# Designing a minibinder for a SufBD core domain protein

The target was the SUF system FeS cluster assembly SufBD core domain-containing protein from Katanobacteria.

Target sequence: MLTKLLELVSGEISLEVLEDTQFVVDLSKKVDDVSLTLIFNKSGVTAEIICMYSLGVNESVVLTTSTIHKAPFTSCVTYIKGVLFDGGNSSYTGKIIIEKKAQQTNSYLNDNILVVGENTKNNSKPILEIEADDVKASHGATTGRVNEDQLYYLESRGLSEVESQNLIVEGFFESLLSKITDDKIKNKIRNKITNAKI

Starting minibinder: MSEAEKELIKKYRPLLVEKIVQYLLHIDPGADEKALRKEARKIVKKQSDQDVAELARLAVHYPPENMPKQFKKILKKYIKKVQ

Computed backbone of the complex, before any changes:
Amino acid sequence: MLTKLLELVSGEISLEVLEDTQFVVDLSKKVDDVSLTLIFNKSGVTAEIICMYSLGVNESVVLTTSTIHKAPFTSCVTYIKGVLFDGGNSSYTGKIIIEKKAQQTNSYLNDNILVVGENTKNNSKPILEIEADDVKASHGATTGRVNEDQLYYLESRGLSEVESQNLIVEGFFESLLSKITDDKIKNKIRNKITNAKI
Amino acid sequence: MSEAEKELIKKYRPLLVEKIVQYLLHIDPGADEKALRKEARKIVKKQSDQDVAELARLAVHYPPENMPKQFKKILKKYIKKVQ
């Protein structure tokens, strides 16, 4: 599977998936309106979309991803993970379109937001337009605060509050970072999203 | 690796030991916890600081019943020994 880094700032980007490809999306910490569309016109291709962001005061992301399945036996899994510190805001719209001819398609969105700080805003909107009937498609979305019992446990074991939060945040991202197959891209993303690089 | 990072990783090693014990008790609930902890300390001592950091991040995120391959890999020889 080919790995591509997409550095997105603003506007709409539309790409055809011609071979098995992992798209790693790198966003700035203030993104007003970014849209990525993947079009599956070729049968039998698989893609992944991986996007991770960490947002604090005056930082926001407004992101839309769309997968448009026009050919049969296509597959896409979208992974979104965001962490919201004090003042962070995220809005994500995940769109899956499966046209009638695109039988045997699997298309799944996994959208997970971890809230660490206060005065945050998160909005997750699924859009599923499924015309084919022999397909699997879903949008799983979770938003939750950092677990206070886990923080208490880590602090009781000698970590500071900040160290405990950072370890939890780093673990949250590491589960998705492990899916990135290109080490240079993985390390670039890890360095960007971690607060431990002081 | 900075001195601050090395000091932080020293704090991670006991956390990783406890997660290994939790995992081993999950797969063998009747095992002697004190003996498991002694073995877990030996396993963790052999890991590099960089590997400990990665494993600690995974250990915090996953419950014992869903531990990832990277975590299980360091226990492979011990698990064979117990079986």

Every structure and outcome here was computed, not measured, with each effect judged by comparing predicted interfaces.

## The first helix and the loop after the third

The first variant combined L15V, Y62F and Q70F, which yielded a far looser predicted binder than the starting design. Originally, L15 in the binder's first helix had rested against the target's L154, R157 and L159. The binder's Y62, in a loop, had lain against target S175, and its Q70, in the fourth helix, had grazed target S178.

The variant could not be placed reliably on the target. Valine may have been too short to fill in for leucine, but with three substitutions at once, none could be singled out.

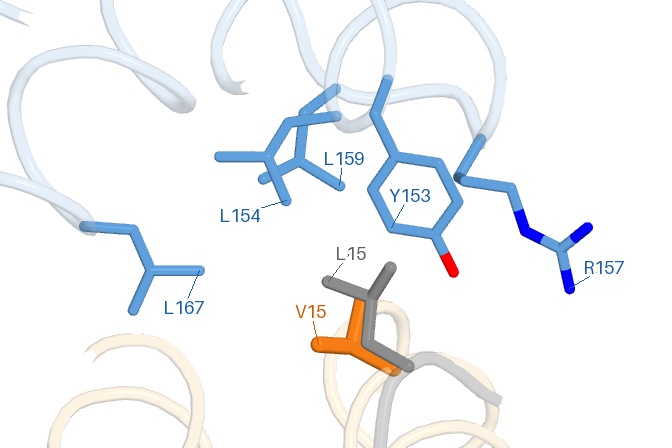
L15V laid onto the earlier pose, with the old side chain gray, the new one orange and target residues, including L154, R157 and L159, blue. These views use one predicted model apiece and draw its polar contacts as dashes; the text goes by what most predictions agree on, which may be fewer bonds.

The variant with P14D, L15E and V60N was predicted to bind far less tightly than the starting design. The binder's P14 had made no lasting contact, but its V60, in the third helix, had nestled against the target's L167 and I168 and formed a backbone hydrogen bond to target Q150. No dependable arrangement emerged for the new complex. Burying charged or polar groups costs them their interactions with water, so putting them in place of L15 and V60 was a plausible cause, though neither change was tested alone.

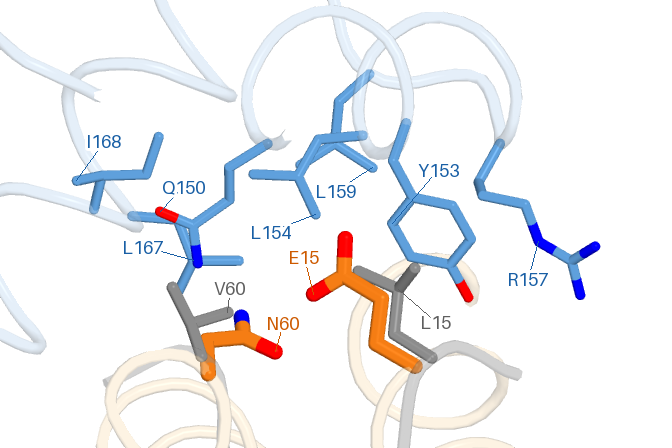
L15E and V60N on the earlier pose, among target residues including Q150, L154, R157, L167 and I168.

Given P64G alone, the variant was expected to fall far short of the starting design. P64 sat in the binder's loop after the third helix and had no regular partner on the target, yet the glycine version had no clear docking position. The contacts did not explain this. Proline restricts the backbone while glycine frees it, so a floppier loop was one possibility.

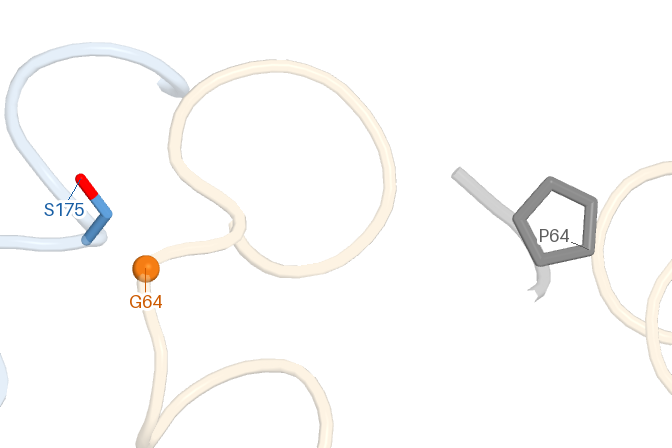
P64G on the earlier pose, with the target's S175.

## The margins of the interface and the helices behind it

For E39A, the prediction was a large loss of binding. E39, in the binder's second helix, had not engaged the target in any consistent way, and with alanine there the binder's placement became uncertain. No lost contact accounted for the result.

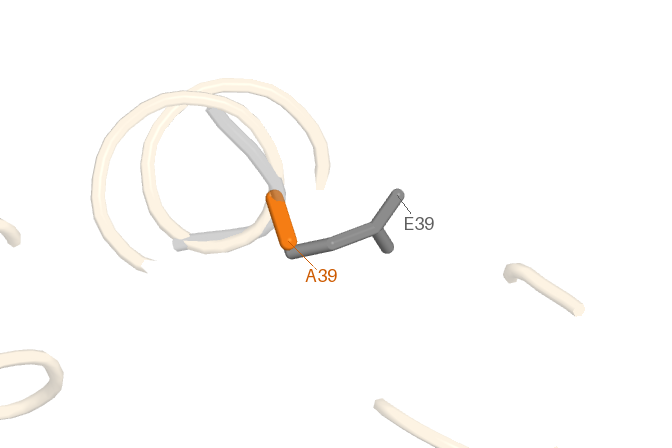
E39A on the earlier pose, with no target residue close enough to be drawn.

With Y12L, E18I and Y62W, the binder's modelled hold on the target loosened greatly, and it settled into a different pose. Its L12 still met target L167, as the tyrosine had. Its E18 had only brushed the target's Y153 and R157, whereas I18 lay against target R190. In the binder's loop, W62 lost the contact that Y62 had made with target S175 and found no stable replacement. Because the whole pose changed, these differences could not be read as separate local effects.

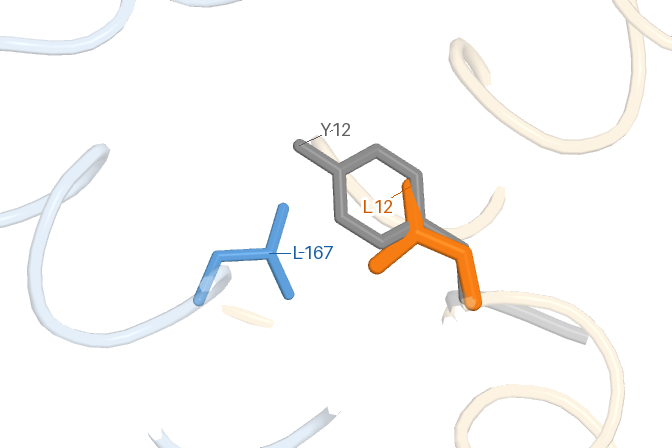
Y12L beside the target's L167, with the old binder laid onto the new pose.

When Q22K was assessed, it underperformed the starting design by a wide margin in predicted binding. Q22, in the binder's first helix, had had no persistent target contact, and the variant gave no trustworthy pose. Lysine added a positive charge, but the contacts offered no explanation for the loss.

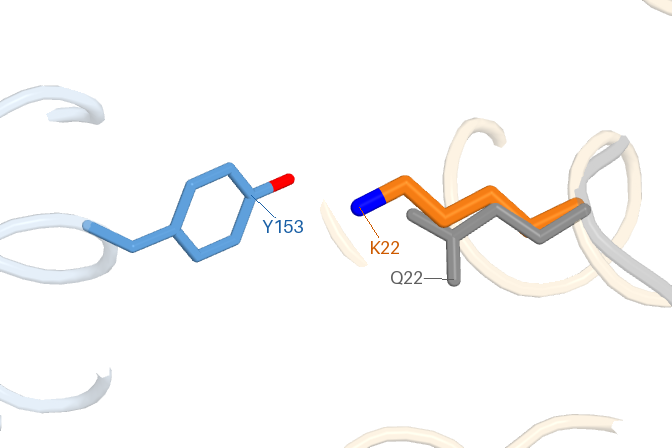
Q22K on the earlier pose, with the target's Y153.

E18Y, applied to the starting design, yielded a much looser predicted binder. The binder's glutamate had only skimmed the target's Y153 and R157, but with tyrosine in its place the complex was no longer well defined. A negative charge near an arginine can be useful even without close packing, and that attraction may have been what tyrosine lacked.

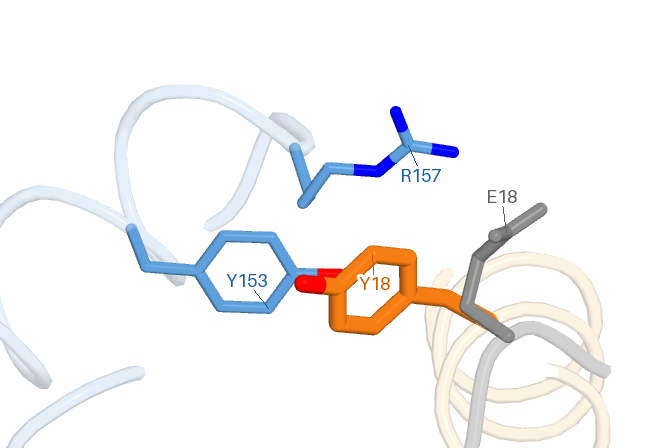
E18Y with the target's Y153 and R157.

The K76M variant was computed to bind much less tightly than the starting design. It removed a positive charge from the binder's fourth helix, at a position with no sustained contact with the target, and left the docking unresolved. Here too, the contacts gave no reason.

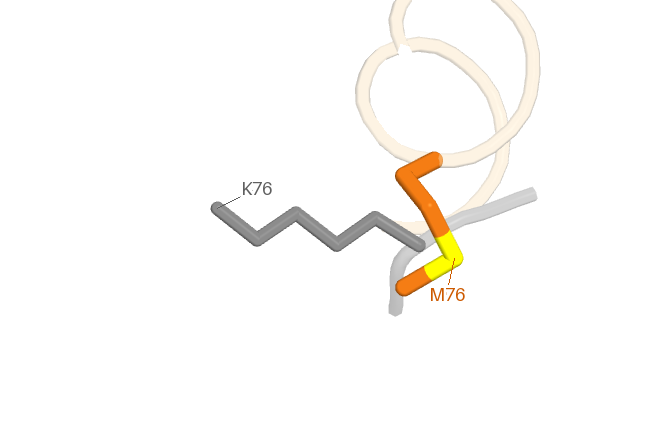
K76M on the earlier pose, with no target residue near enough to show.

The predicted result for E18L was a large loss of binding. The light contact of the binder's E18 with the target's Y153 and R157 gave way to a complex with no reliable geometry. An aromatic and an aliphatic replacement had now fared alike, which suggested a role for the charge. That inference was tentative, since substitutions away from the interface had unsettled this design too.

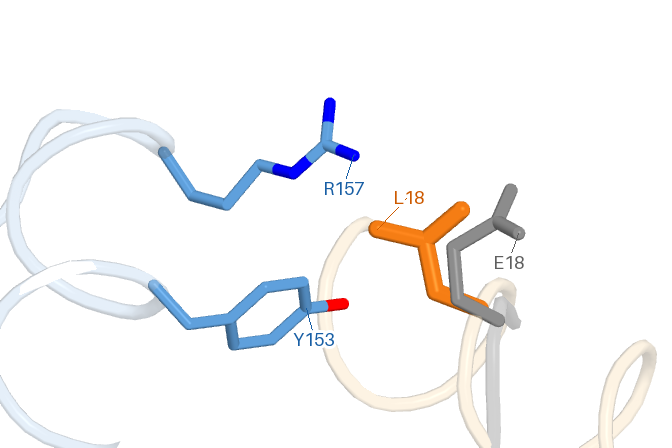
E18L with the target's Y153 and R157.

## The third helix alongside the first

With L58K, the predicted hold on the target loosened sharply. L58, in the binder's third helix, had leaned on target E174, and the lysine formed a salt bridge with that same residue. Nearby, the binder's H61 gained hydrogen bonds to the target backbone at I168 and F172, but both H61 and Y62 stopped packing against target S175.

The new polar interactions apparently did not make up for the lost packing. A salt bridge often contributes less than it seems to promise, because both partners already interact well with water.

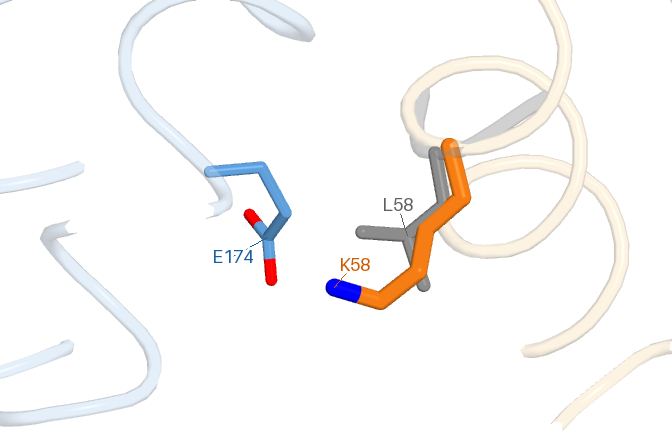
L58K beside the target's E174.

Assessed together, L15H, E18D and L58F greatly underperformed the starting design in modelled binding. Histidine brought polarity to the binder position facing the target's L154, R157 and L159. Aspartate kept the charge near target R157 but shortened its reach, and phenylalanine added bulk beside target E174. The variant found no convincing position on the target, and any of these changes could have contributed. The starting sequence remained the best design so far.

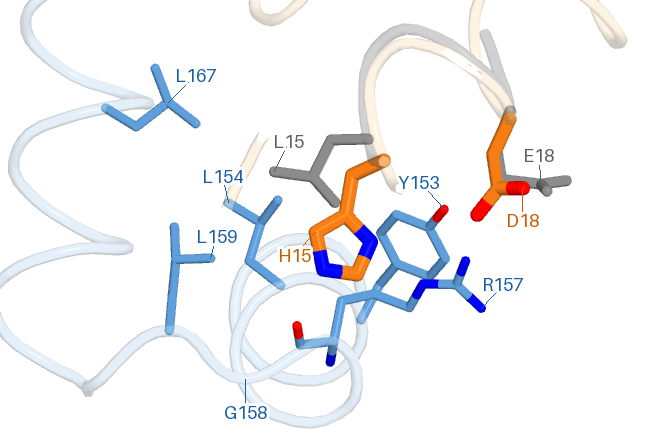
L15H and E18D on the earlier pose, with target residues including Y153, L154, R157 and L159.

K19L, R57K and H61Y, applied together, yielded a tighter predicted binder. The binder's H61 had lain against the target's G171, F172 and S175, with a hydrogen bond to S175. Y61 kept that packing but hydrogen-bonded to K81, on a target strand, instead. Tyrosine's longer reach plausibly suited this spot, with the ring covering the helix surface and the hydroxyl available to a more distant partner.

The binder's K57 kept the salt bridge that arginine had made with target E170 and stayed near the like-charged target R190, but no longer packed against target E174. Its L19 lightly touched target Y153, where K19 had made no lasting contact. Elsewhere, the binder's E18 gained packing and a salt bridge with target R157, while its L58 lost touch with target E174. No substitution could be credited alone, and all three were carried forward in the best design so far.

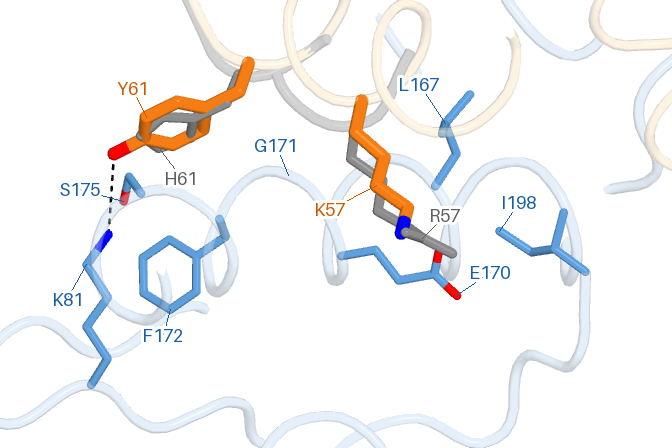
H61Y and R57K, with target residues including K81, E170, G171, F172 and S175.

## Where the first helix meets the target's E163

The K11A variant was predicted to bind far less tightly than this new best design. The binder's K11 had rested against target L159 and formed a salt bridge with target E163. Alanine has neither the long hydrocarbon stem nor the charged tip of lysine, and the variant could not be docked with any certainty. Either feature might have mattered.

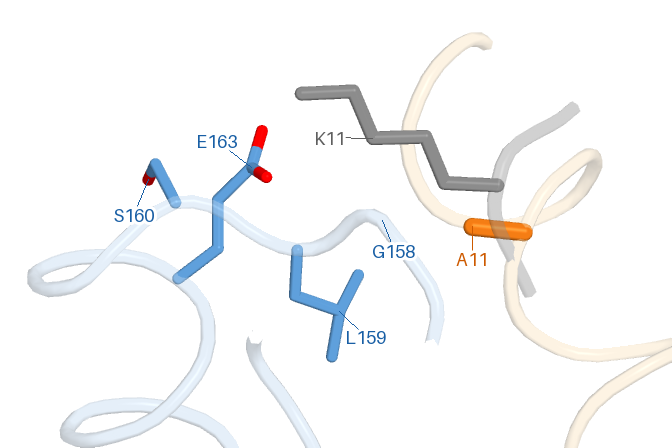
K11A with the target's G158, L159, S160 and E163.

For K11L, the computed outcome was also a large loss of binding. Leucine kept the contact with target L159 but could not form the salt bridge. The binder's L15 shifted its packing from the target's R157 and L159 to Y153, and its E18 stopped packing against target R157. The binder's L58 regained target E174 and its Y62 gained a hydrogen bond to target S175, but these did not rescue the variant. Together, K11A and K11L suggested that this position needed a positive charge opposite the target's E163.

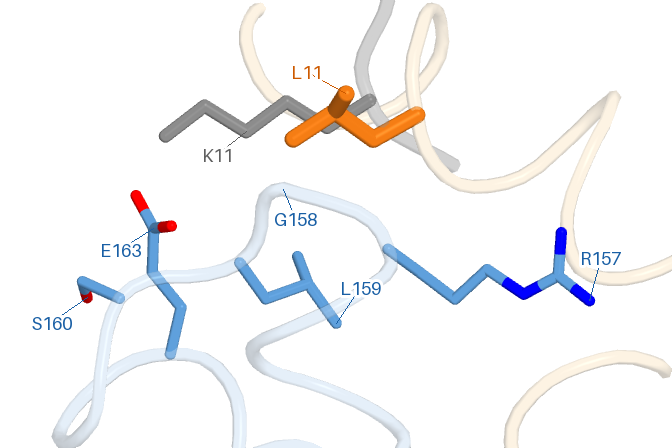
K11L with target residues including R157, L159 and E163.

## The fourth helix, the loop and the first helix

Given Q70E, the variant was expected to surpass the best design so far in binding the target. In that design, the binder's Q70 had no consistent contact, while the new glutamate just reached target S178. The binder's L58 also returned to target E174, and its L15 lost contact with target L159. Glutamate is about the size of glutamine, so the main chemical change was a negative charge, but these small contact shifts did not clearly explain the gain. Q70E was carried forward.

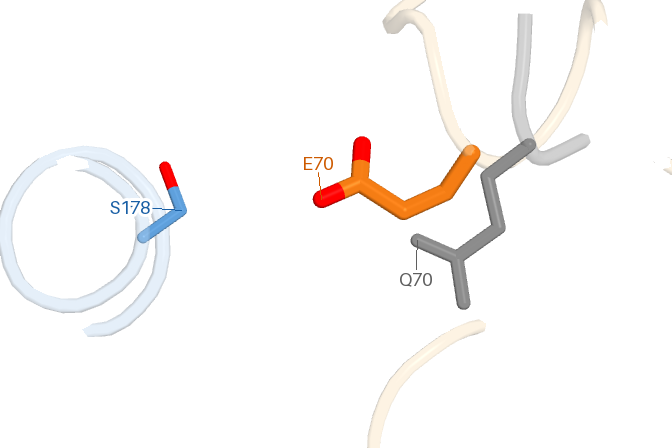
Q70E beside the target's S178.

The prediction for Y12F, P64G and K69E was a large loss of binding relative to the updated best design. The binder's Y12 had sat against target L167, while its P64 and K69 had no regular target partners, and the variant's position on the target was left in doubt. P64G had already been damaging alone in the starting design, making it a reasonable suspect. The missing hydroxyl at binder position 12 and the charge reversal at 69 could not be ruled out.

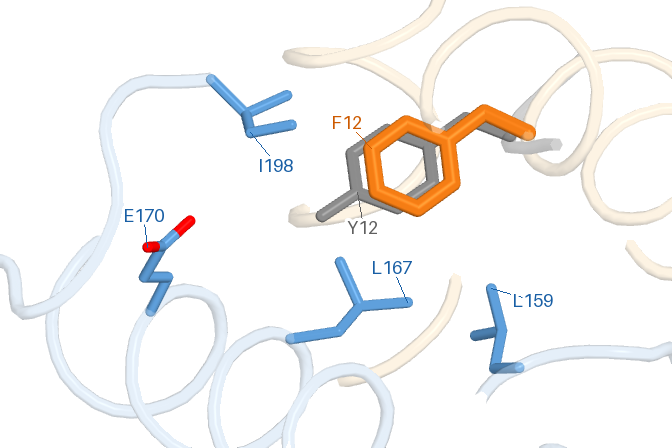
Y12F with the target's L159, L167, E170 and I198.

With L15M, E18Q and Y62T, the modelled hold was far looser than that of the best design so far. The binder's L15 had been in contact with the target's L154 and R157, its E18 with R157, and its Y62 with target S175. No credible pose replaced that arrangement. A more flexible methionine, a neutralized charge and the loss of an aromatic ring were all possible causes that this variant could not separate.

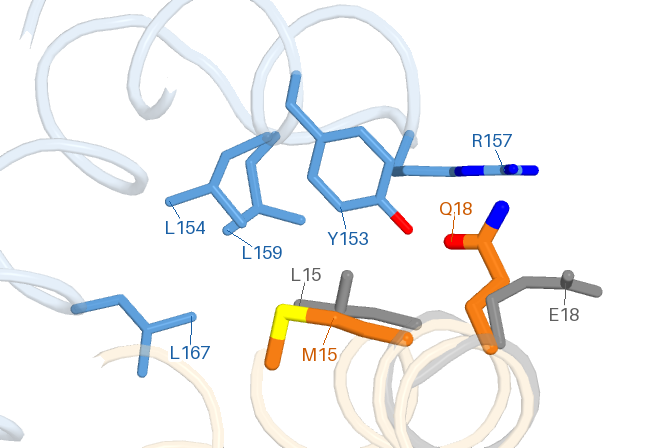
L15M and E18Q on the earlier pose, with target residues including Y153, L154 and R157.

## The interface as a whole

The best design overall carried K19L, R57K, H61Y and Q70E, and was predicted to bind far better than the starting design, with a confidently modelled interface.

Final minibinder: MSEAEKELIKKYRPLLVELIVQYLLHIDPGADEKALRKEARKIVKKQSDQDVAELAKLAVYYPPENMPKEFKKILKKYIKKVQ

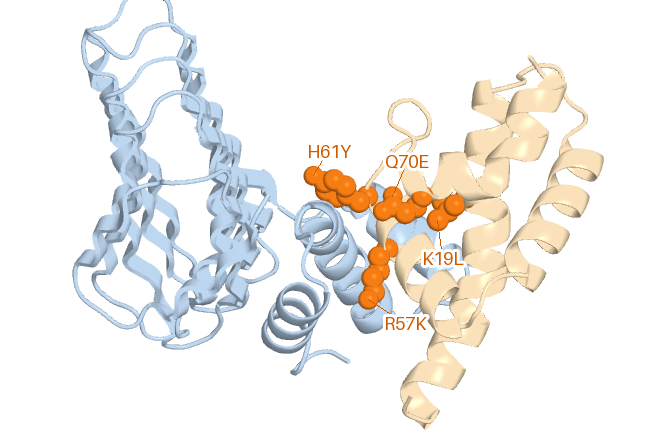
The whole final complex, with the target pale blue, the binder pale orange and the side chains that differ from the start as orange spheres.

The predictions favored a hydrophobic center built from the binder's first and third helices. Binder Y12 met target L167, binder L15 met the target's L154 and R157, and binder V60 covered the target's L154, L167 and I168 while its backbone hydrogen-bonded to target Q150. Beside this center they favored aromatic rings, with binder Y61 spanning the target's G171, F172 and S175 and reaching K81, and binder Y62 against target S175. These binder positions were only ever changed in combination, so their individual preferences remained inferences.

Around the center, the favored design paired opposite charges: binder K11 with target E163, binder K57 with target E170, and binder E18 next to target R157. Single substitutions supported keeping the charges at binder positions 11 and 18, and preferred glutamate to glutamine at 70.

The predictions argued against lysine in place of the binder's L58, despite the salt bridge it made, and less directly against small or polar replacements in the hydrophobic center. They also disfavored Q22K, E39A, P64G and K76M in the starting design, so a binder residue without a target contact was not necessarily free to change.